# Fitting a minibinder to a nuclear transport factor 2 family protein

How does a small helical protein bind a surface that is partly oily, partly charged and partly bare backbone? The target, a nuclear transport factor 2 family protein from Rhodobacterales, presents hydrophobic side chains between a helix and a sheet, with charged residues and a strand edge nearby. A binder must displace water from this surface without leaving polar groups short of partners.

Target sequence: MLAADILQKFVDEMGEAVMRERFDDYRAGVRLPLDILTSVASLTVSTVEDLRGGFDDFTEMLRNRSVTDMIRVVMDAGFESPDCVVGIYETNLLSGDQHVVPPFYSKMWLCRSGDAWQATKIHNTTQDHRWPMLLSRVNPVQWPPKELIQ

Starting minibinder, 69 residues: LEVTEEDKEEIKEDFGFTDEELEEALKELEEAIKSGGEHEVKSPAFRRMFFLMAFMPPRAVQRVIKRNQ

In silico complex, binder last:
Amino acid sequence: MLAADILQKFVDEMGEAVMRERFDDYRAGVRLPLDILTSVASLTVSTVEDLRGGFDDFTEMLRNRSVTDMIRVVMDAGFESPDCVVGIYETNLLSGDQHVVPPFYSKMWLCRSGDAWQATKIHNTTQDHRWPMLLSRVNPVQWPPKELIQ
Amino acid sequence: LEVTEEDKEEIKEDFGFTDEELEEALKELEEAIKSGGEHEVKSPAFRRMFFLMAFMPPRAVQRVIKRNQ
């Protein structure tokens, strides 16, 4: 299975958990401690209670903005190791057919847990809605190579 | 921290802040920007802003960060 397929399935399932306000499904996709980074600060979420607090805040904000759809599109992904996927995806938050914020990008680390994958780290843009040099931050060895080897 | 009154009103509405929460969050945002990204989240208002910013970055917060970096 390609790393991008793994990440796409993951972010689709997590988005559905958020939109349906199903914390147990969301929690199952997170390995605590979860590291959240932006260009200005970091936060480590160490407990289920802290994770629930953030989840509740996020779902409330989505309701307040009348968000009807959360659409994630994986831009690139690779294996950092056999048990770790790193990738970049775009998020689109829509109210009907209108974006409530401009599309934005996230870099996410997934680690294998049995047959499932769990997020351990996420780094989101907080400026310009783009990651400068995001593709250079993905492990080239795990990138689907354009090797011309037969 | 260079923040316009328009930025403040937009941030206040985006996060449902009281005036006190807004001031707490902006004070810590300034500390975070000055640290060059080595800042650990401390106050409840900034924690809420940071968590929401990570998953739905509002335009006003992004403008303030860009203006002050």

All structures and binding effects here come from computation rather than measurement. Each round applies its mutations to the running best, initially the starting design, and is judged against it. Mutations always refer to the binder.

## F50Y/Q62T

Is it true that F50Y/Q62T leaves binding unaffected? Yes, predicted binding is essentially unchanged. In binder helix 3, Tyr50 keeps the phenylalanine's contacts with target Ile36, Thr38, Ala41, Ser42 and Leu43 and adds hydrogen bonds to the target backbone. In helix 4, Thr62 only grazes target Thr126, where Gln62 rested. The new bonds may merely repay the cost of taking a hydroxyl out of water. The starting design stays.

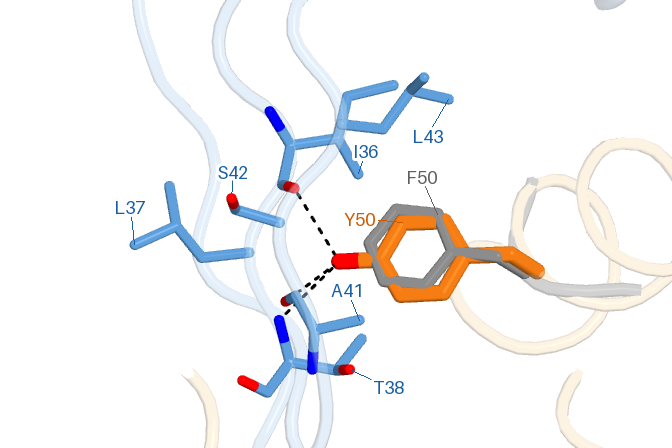
F50Y, with the old side chain gray, the new one orange, and target residues including Ile36, Thr38 and Ala41 blue. Dashes in these pictures mark polar contacts in a single prediction; the text goes by what most predictions agree on, which may be fewer bonds.

## L29E/I65V

Does L29E/I65V weaken or strengthen binding? Neither; the prediction is steady. Binder Leu29, in helix 2, had no lasting target contact, whereas Glu29 forms a salt bridge with target Arg130. Shortening binder Ile65 loses target Val40. The binder also shifts, bringing its Leu1 to the target but breaking the hydrogen bond from its Ala54 backbone to target Asn124. Gains and losses plausibly cancel, and neither mutation is kept.

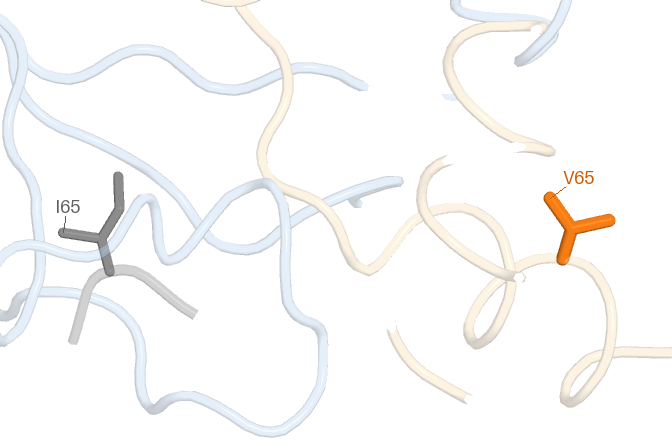
I65V, with the old binder laid onto the new pose and no target residue close enough to draw.

## M56F/Q62Y

What does M56F/Q62Y do to binding? Nothing notable is predicted. In the loop after binder helix 3, Met56 touches target Phe58, Met61, Leu62, Leu93 and Val101. Phe56 gains target Arg65 but gives up Phe58 and Leu62, while binder Tyr62 only brushes target Thr126. Binder Arg47 also loses its salt bridge to target Asp50. This looks like an even trade, and the starting design remains.

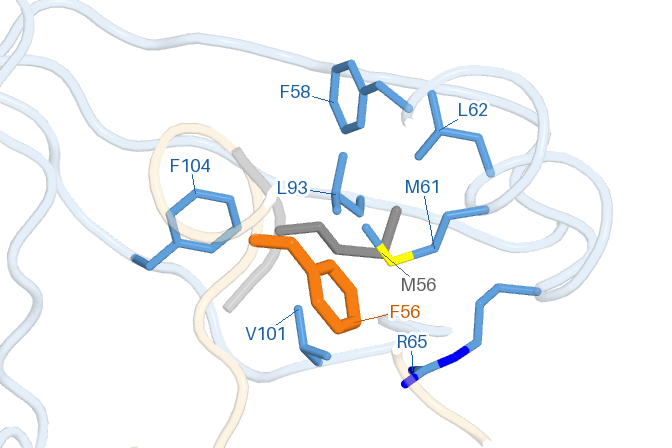
M56F among target Phe58, Met61, Leu62, Arg65 and Leu93.

## D14Y/F55W

Would D14Y/F55W leave binding as it is? Yes, modelled binding hardly moves. In binder helix 1, Tyr14 replaces a salt bridge to target Arg65 with packing against that residue and Met61. In helix 3, Trp55 retains target Phe58 and Ile122 but loses Ile36. The larger rings seem to be accommodated without net benefit, so the pair is set aside.

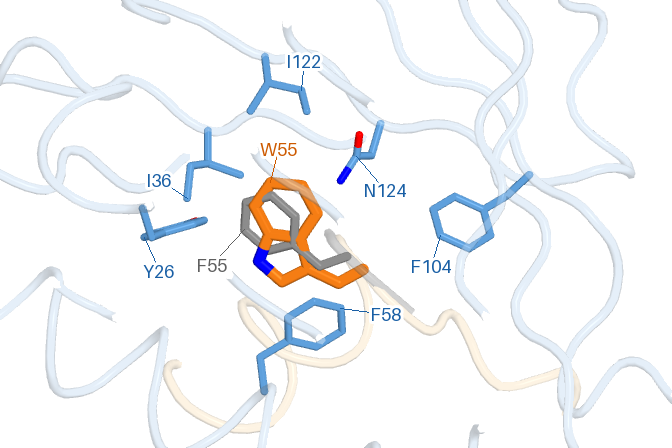
F55W beside target Ile36, Phe58 and Ile122.

## F50W/F55I

Does F50W/F55I strengthen binding or weaken it? It weakens predicted binding and is dropped. Both binder phenylalanines lay against target Ile36, with Phe55 also reaching target Phe58 and Ile122. The variant cannot be placed reliably, so its contacts are unknown. Tryptophan might crowd the strand edge, or branched isoleucine might fill a flat ring's space poorly.

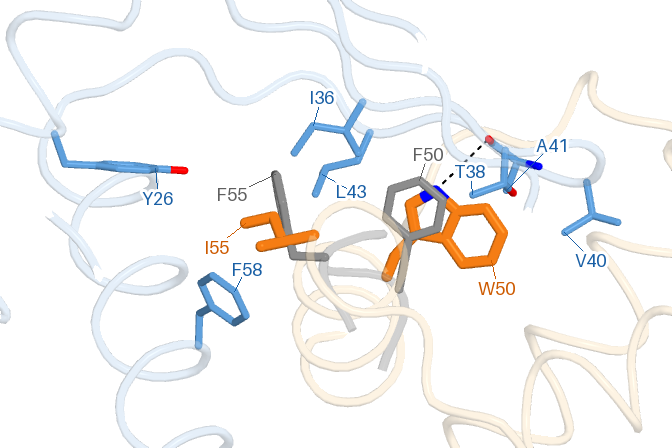
F50W/F55I with target Ile36, Thr38, Leu43 and Phe58.

## R48K/K66E

What does R48K/K66E do to binding? Computed binding holds steady. Arg48, in binder helix 3, forms salt bridges with target Asp57 and Glu60, whereas Lys48 scarcely reaches Asp57. Binder position 66 has no stable target contact with either side chain. Those salt bridges may be worth little, as is common where water competes for the charges. The running best is unchanged.

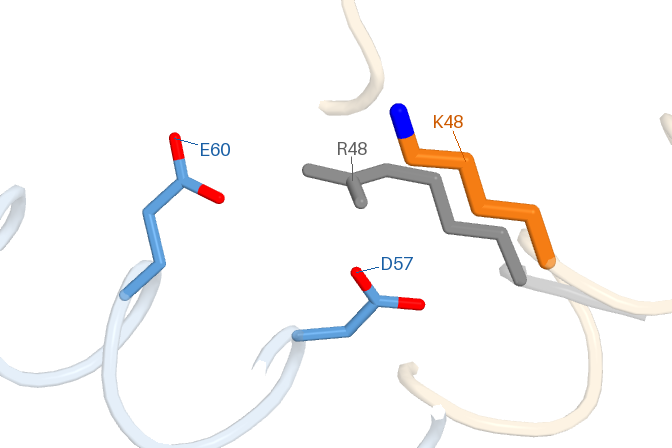
R48K near target Asp57 and Glu60.

## D14Y/P58L

Is it true that D14Y/P58L makes no difference? No, predicted binding rises greatly, and this becomes the running best. Binder Tyr14 again trades a salt bridge for packing against target Met61 and Arg65. Binder Pro58, in a loop, skimmed those same residues, while Leu58 makes no steady contact.

The contacts do not explain so large a gain. Replacing proline could relax the loop, which would fit the neutral result of D14Y with another partner, but neither mutation is tested alone.

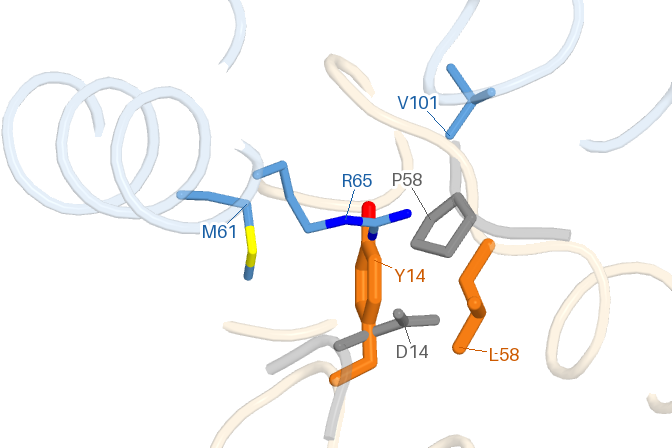
D14Y/P58L with target Met61, Arg65 and Val101.

## G36W/Q62Y

Does G36W/Q62Y weaken or strengthen binding? It sharply weakens modelled binding and is discarded. Binder Tyr62 lies against target Thr126 and Gln127 but lacks the hydrogen bond that Gln62 makes to the Thr126 backbone in the running best. Binder loop position 36 has no steady contact before or after. Since Q62Y was tolerated earlier, losing a flexible glycine may contribute, though the effects cannot be separated.

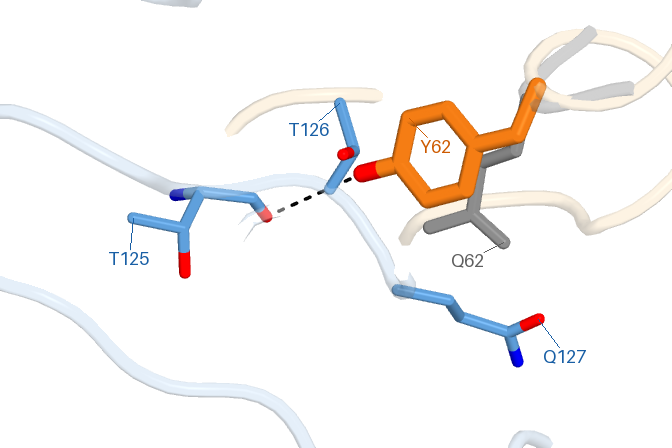
Q62Y beside target Thr125, Thr126 and Gln127.

## R48K/M56F

What does R48K/M56F do to binding? It strengthens predicted binding, and both mutations join the running best. Binder Lys48 rests against target Asp57 without the arginine's salt bridge. Binder Phe56 keeps all the methionine's partners and adds target Arg65, Val67 and Val100.

Broader hydrophobic coverage is a plausible cause. In the M56F/Q62Y round, the same ring lost target Phe58 and Leu62, so its fit appears to depend on the surrounding binder sequence.

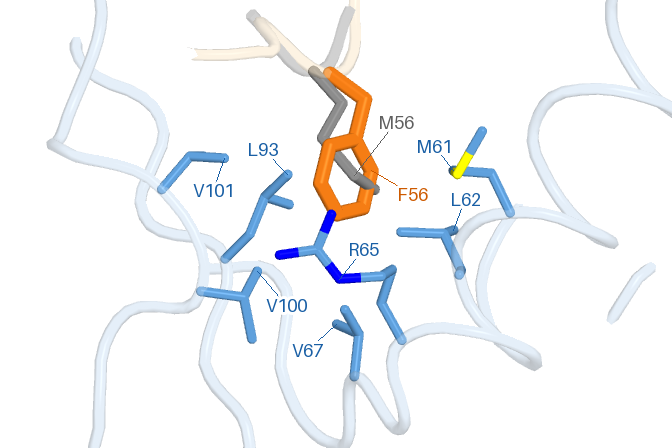
M56F among target Met61, Leu62, Val67, Leu93 and Val100.

## H39Y/F55I

Is binding unaffected by H39Y/F55I? No, it is predicted to drop steeply, and the pair is rejected. Binder His39 paired its backbone with target Ser42, while binder Phe55 touched target Ile36, Phe58 and Ile122. No dependable structure emerges for the variant. Both rounds containing F55I end without one, suggesting that this position needs a ring, although each includes another mutation.

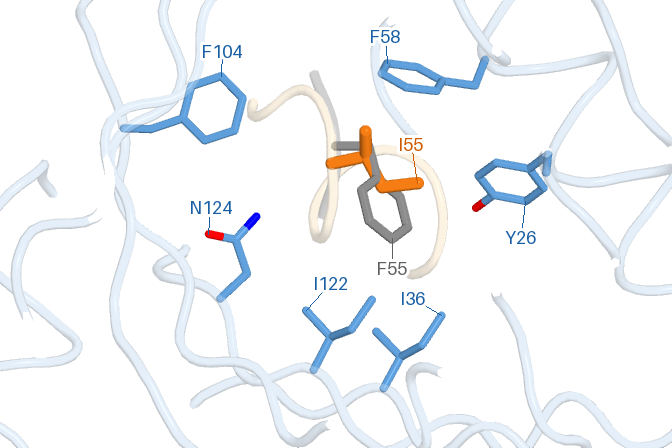
F55I with target Ile36, Phe58, Phe104 and Ile122.

## I33L/L52M/A54E

Does I33L/L52M/A54E tighten or loosen binding? Computed binding becomes far weaker, so none is kept. Binder Ile33 only grazed target Val40, but binder Leu52 sat against target Asp57, Phe58 and Met61, and the binder's Ala54 backbone bonded to target Asn124. The new arrangement is uncertain. Forcing a charged glutamate into an alanine's space is one possible cause, but the other mutations may share the blame.

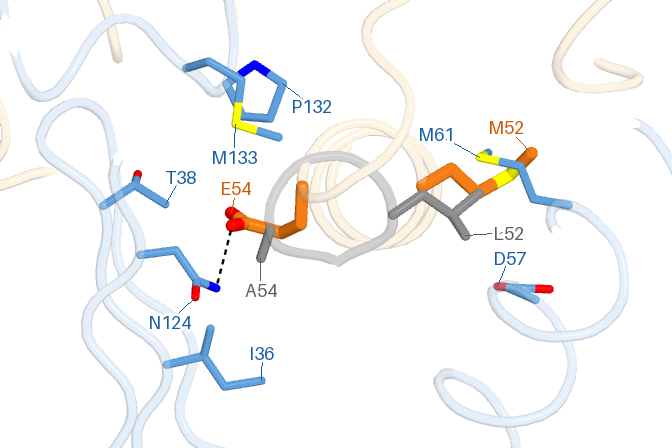
L52M/A54E with target Asp57, Met61 and Asn124.

## F51S/F56Y

What does F51S/F56Y do to binding? It greatly weakens predicted binding, and the running best stands. Phe51, in binder helix 3, covered target Ile36 and Gly54, while binder Phe56 occupied the patch around target Leu62 and Leu93. With no trustworthy placement for the variant, chemistry is the only guide: serine removes much hydrophobic surface, and tyrosine brings a hydroxyl to a mostly oily patch.

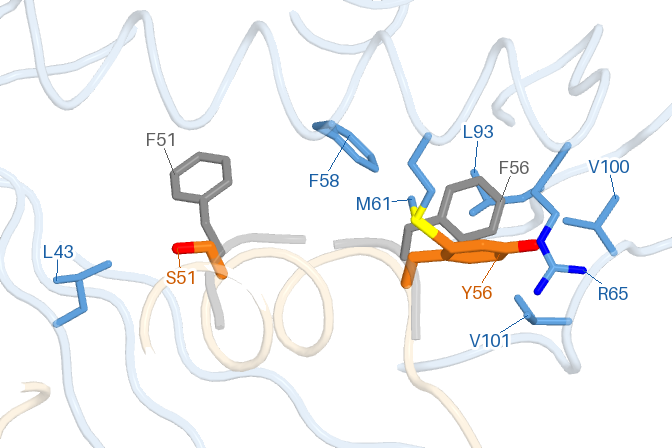
F51S/F56Y with target Leu43, Phe58, Met61 and Leu93.

## F50V/Q62K

Would F50V/Q62K leave binding unchanged? No, modelled binding falls, and the pair is not kept. Binder Phe50 spread across target Ile36 to Thr38 and Ala41 to Leu43, a surface that Val50 only skims. Binder Lys62 loses target Thr126. Elsewhere, binder Tyr14 leaves target Met61 and binder His39 leaves target Ala41, though binder Phe51 gains target Leu43. Thinner packing probably explains the loss, but it cannot be assigned to either mutation.

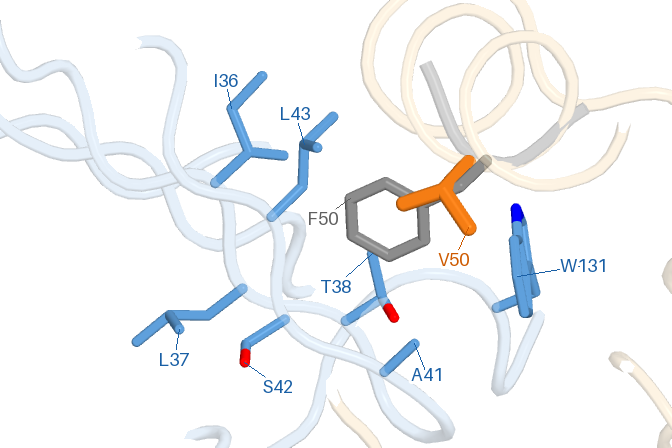
F50V beside target Ile36, Thr38, Ala41 and Leu43.

## F51Y/F56L

Does F51Y/F56L weaken or strengthen binding? Predicted binding is much weaker, and the running best stays. Binder Tyr51 retains target Ile36 and Gly54 and adds a hydrogen bond to target Tyr26. Binder Leu56 holds target Phe58, Met61, Leu62 and Leu93 but misses Arg65, Val67, Val100 and Val101. The smaller footprint may be costly, and the hydrogen bond may not repay burying a hydroxyl.

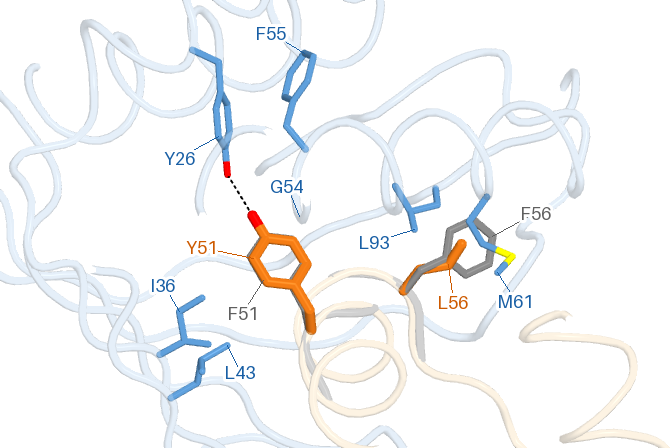
F51Y/F56L with target Tyr26, Ile36, Met61 and Leu93.

## G37V/F51E

What does G37V/F51E do to binding? It severely weakens computed binding and is discarded. Binder Gly37 lightly touched target Ser39, Val40 and Ala41, and binder Phe51 lay on target Ile36 and Gly54. The variant has no reliable pose. Glutamate would put a charge in a largely nonpolar space, which seems a likely penalty, and valine could also strain the binder loop.

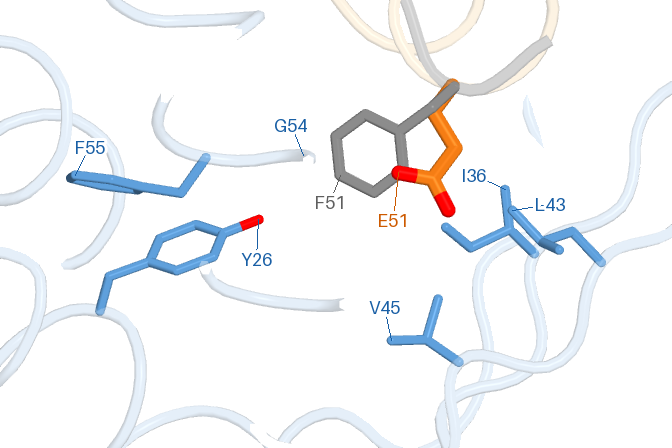
F51E, with the variant laid onto the earlier design's pose, near target Tyr26, Ile36, Leu43 and Val45.

## H39Y/F51Y/F56M

Is it true that H39Y/F51Y/F56M leaves binding unaffected? No, a large drop is predicted, and nothing carries forward. Binder Tyr39 preserves the histidine's contacts with target Ala41 and Ser42, and binder Tyr51 again bonds to target Tyr26. Binder Met56 loses target Phe58, Val67 and Val100. Both rounds with F51Y also remove the ring at position 56, so the cost of the hydroxyl itself remains unresolved.

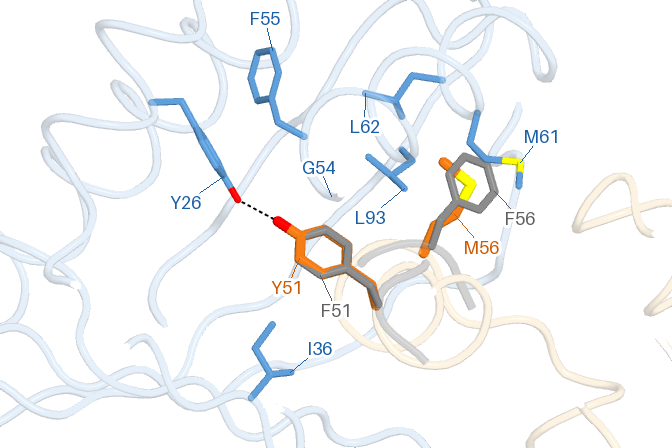
F51Y/F56M with target Tyr26, Ile36, Met61 and Leu62.

## Y14D/V41A/F50V

Does Y14D/V41A/F50V weaken or strengthen binding? It greatly strengthens predicted binding and becomes the running best. Binder Asp14 restores the salt bridge to target Arg65. Binder Ala41 keeps its backbone bond to target Ser42 but releases target Leu43, now the only partner of binder Val50. Meanwhile, binder Glu40 settles against that leucine and hydrogen-bonds to target Ser42 and the Thr44 backbone.

Some packing is lost, including that of binder Phe55 against target Ile36. Since F50V fared worse alongside Q62K, valine is not simply better here. Shrinking positions 41 and 50 together may let the binder loop fit the target strand more closely, but no variant isolates that effect.

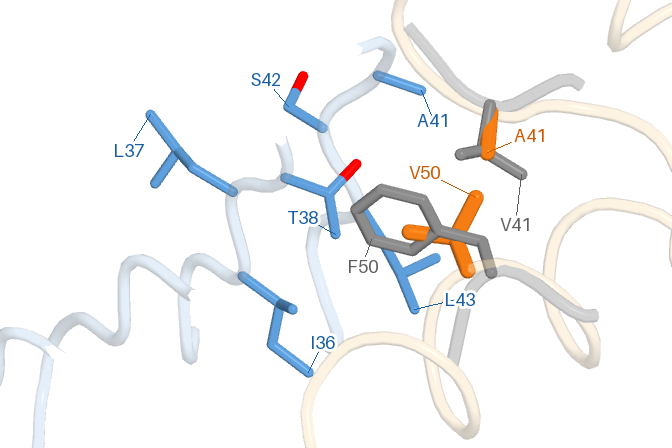
V41A/F50V beside target Thr38, Ala41, Ser42 and Leu43.

## V41A/R48K/F50V/M56F/P58L

The best design overall carries these mutations and is predicted to bind far better than the start, with a confidently modelled interface.

Its sequence: LEVTEEDKEEIKEDFGFTDEELEEALKELEEAIKSGGEHEAKSPAFRKMVFLMAFFPLRAVQRVIKRNQ

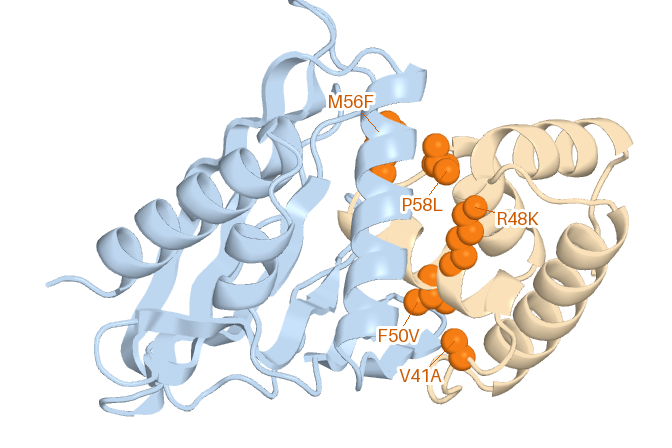
The whole final complex, with the target pale blue, the binder pale orange and side chains that differ from the start as orange spheres.

What does this target want from a binder? The predictions favor a hydrophobic center built on helix 3 and the following loop. Binder Phe51 covers target Ile36, Leu43, Val45 and Gly54, binder Leu52 and Phe55 meet target Phe58, and binder Phe56 spans the patch from target Met61 to Val101. Phenylalanine at 56 does best in designs that also have lysine at 48 and leucine in place of proline at 58.

Around that center, they favor backbone pairing of binder His39 and Ala41 with target Ser42, hydrogen bonds from binder Glu40, and small side chains at 41 and 50 in combination. Binder Asp14, Arg47 and Lys48 complement target Arg65, Asp50 and Asp57, respectively, although an extra salt bridge or hydrogen bond does not guarantee a better prediction.

The predictions disfavor variants that remove the rings at binder positions 51, 55 or 56, put a charge at 51 or 54, or replace the loop glycines at 36 and 37 with bulkier residues. Each warning comes from mutations made together, so it applies most firmly to the combinations tried.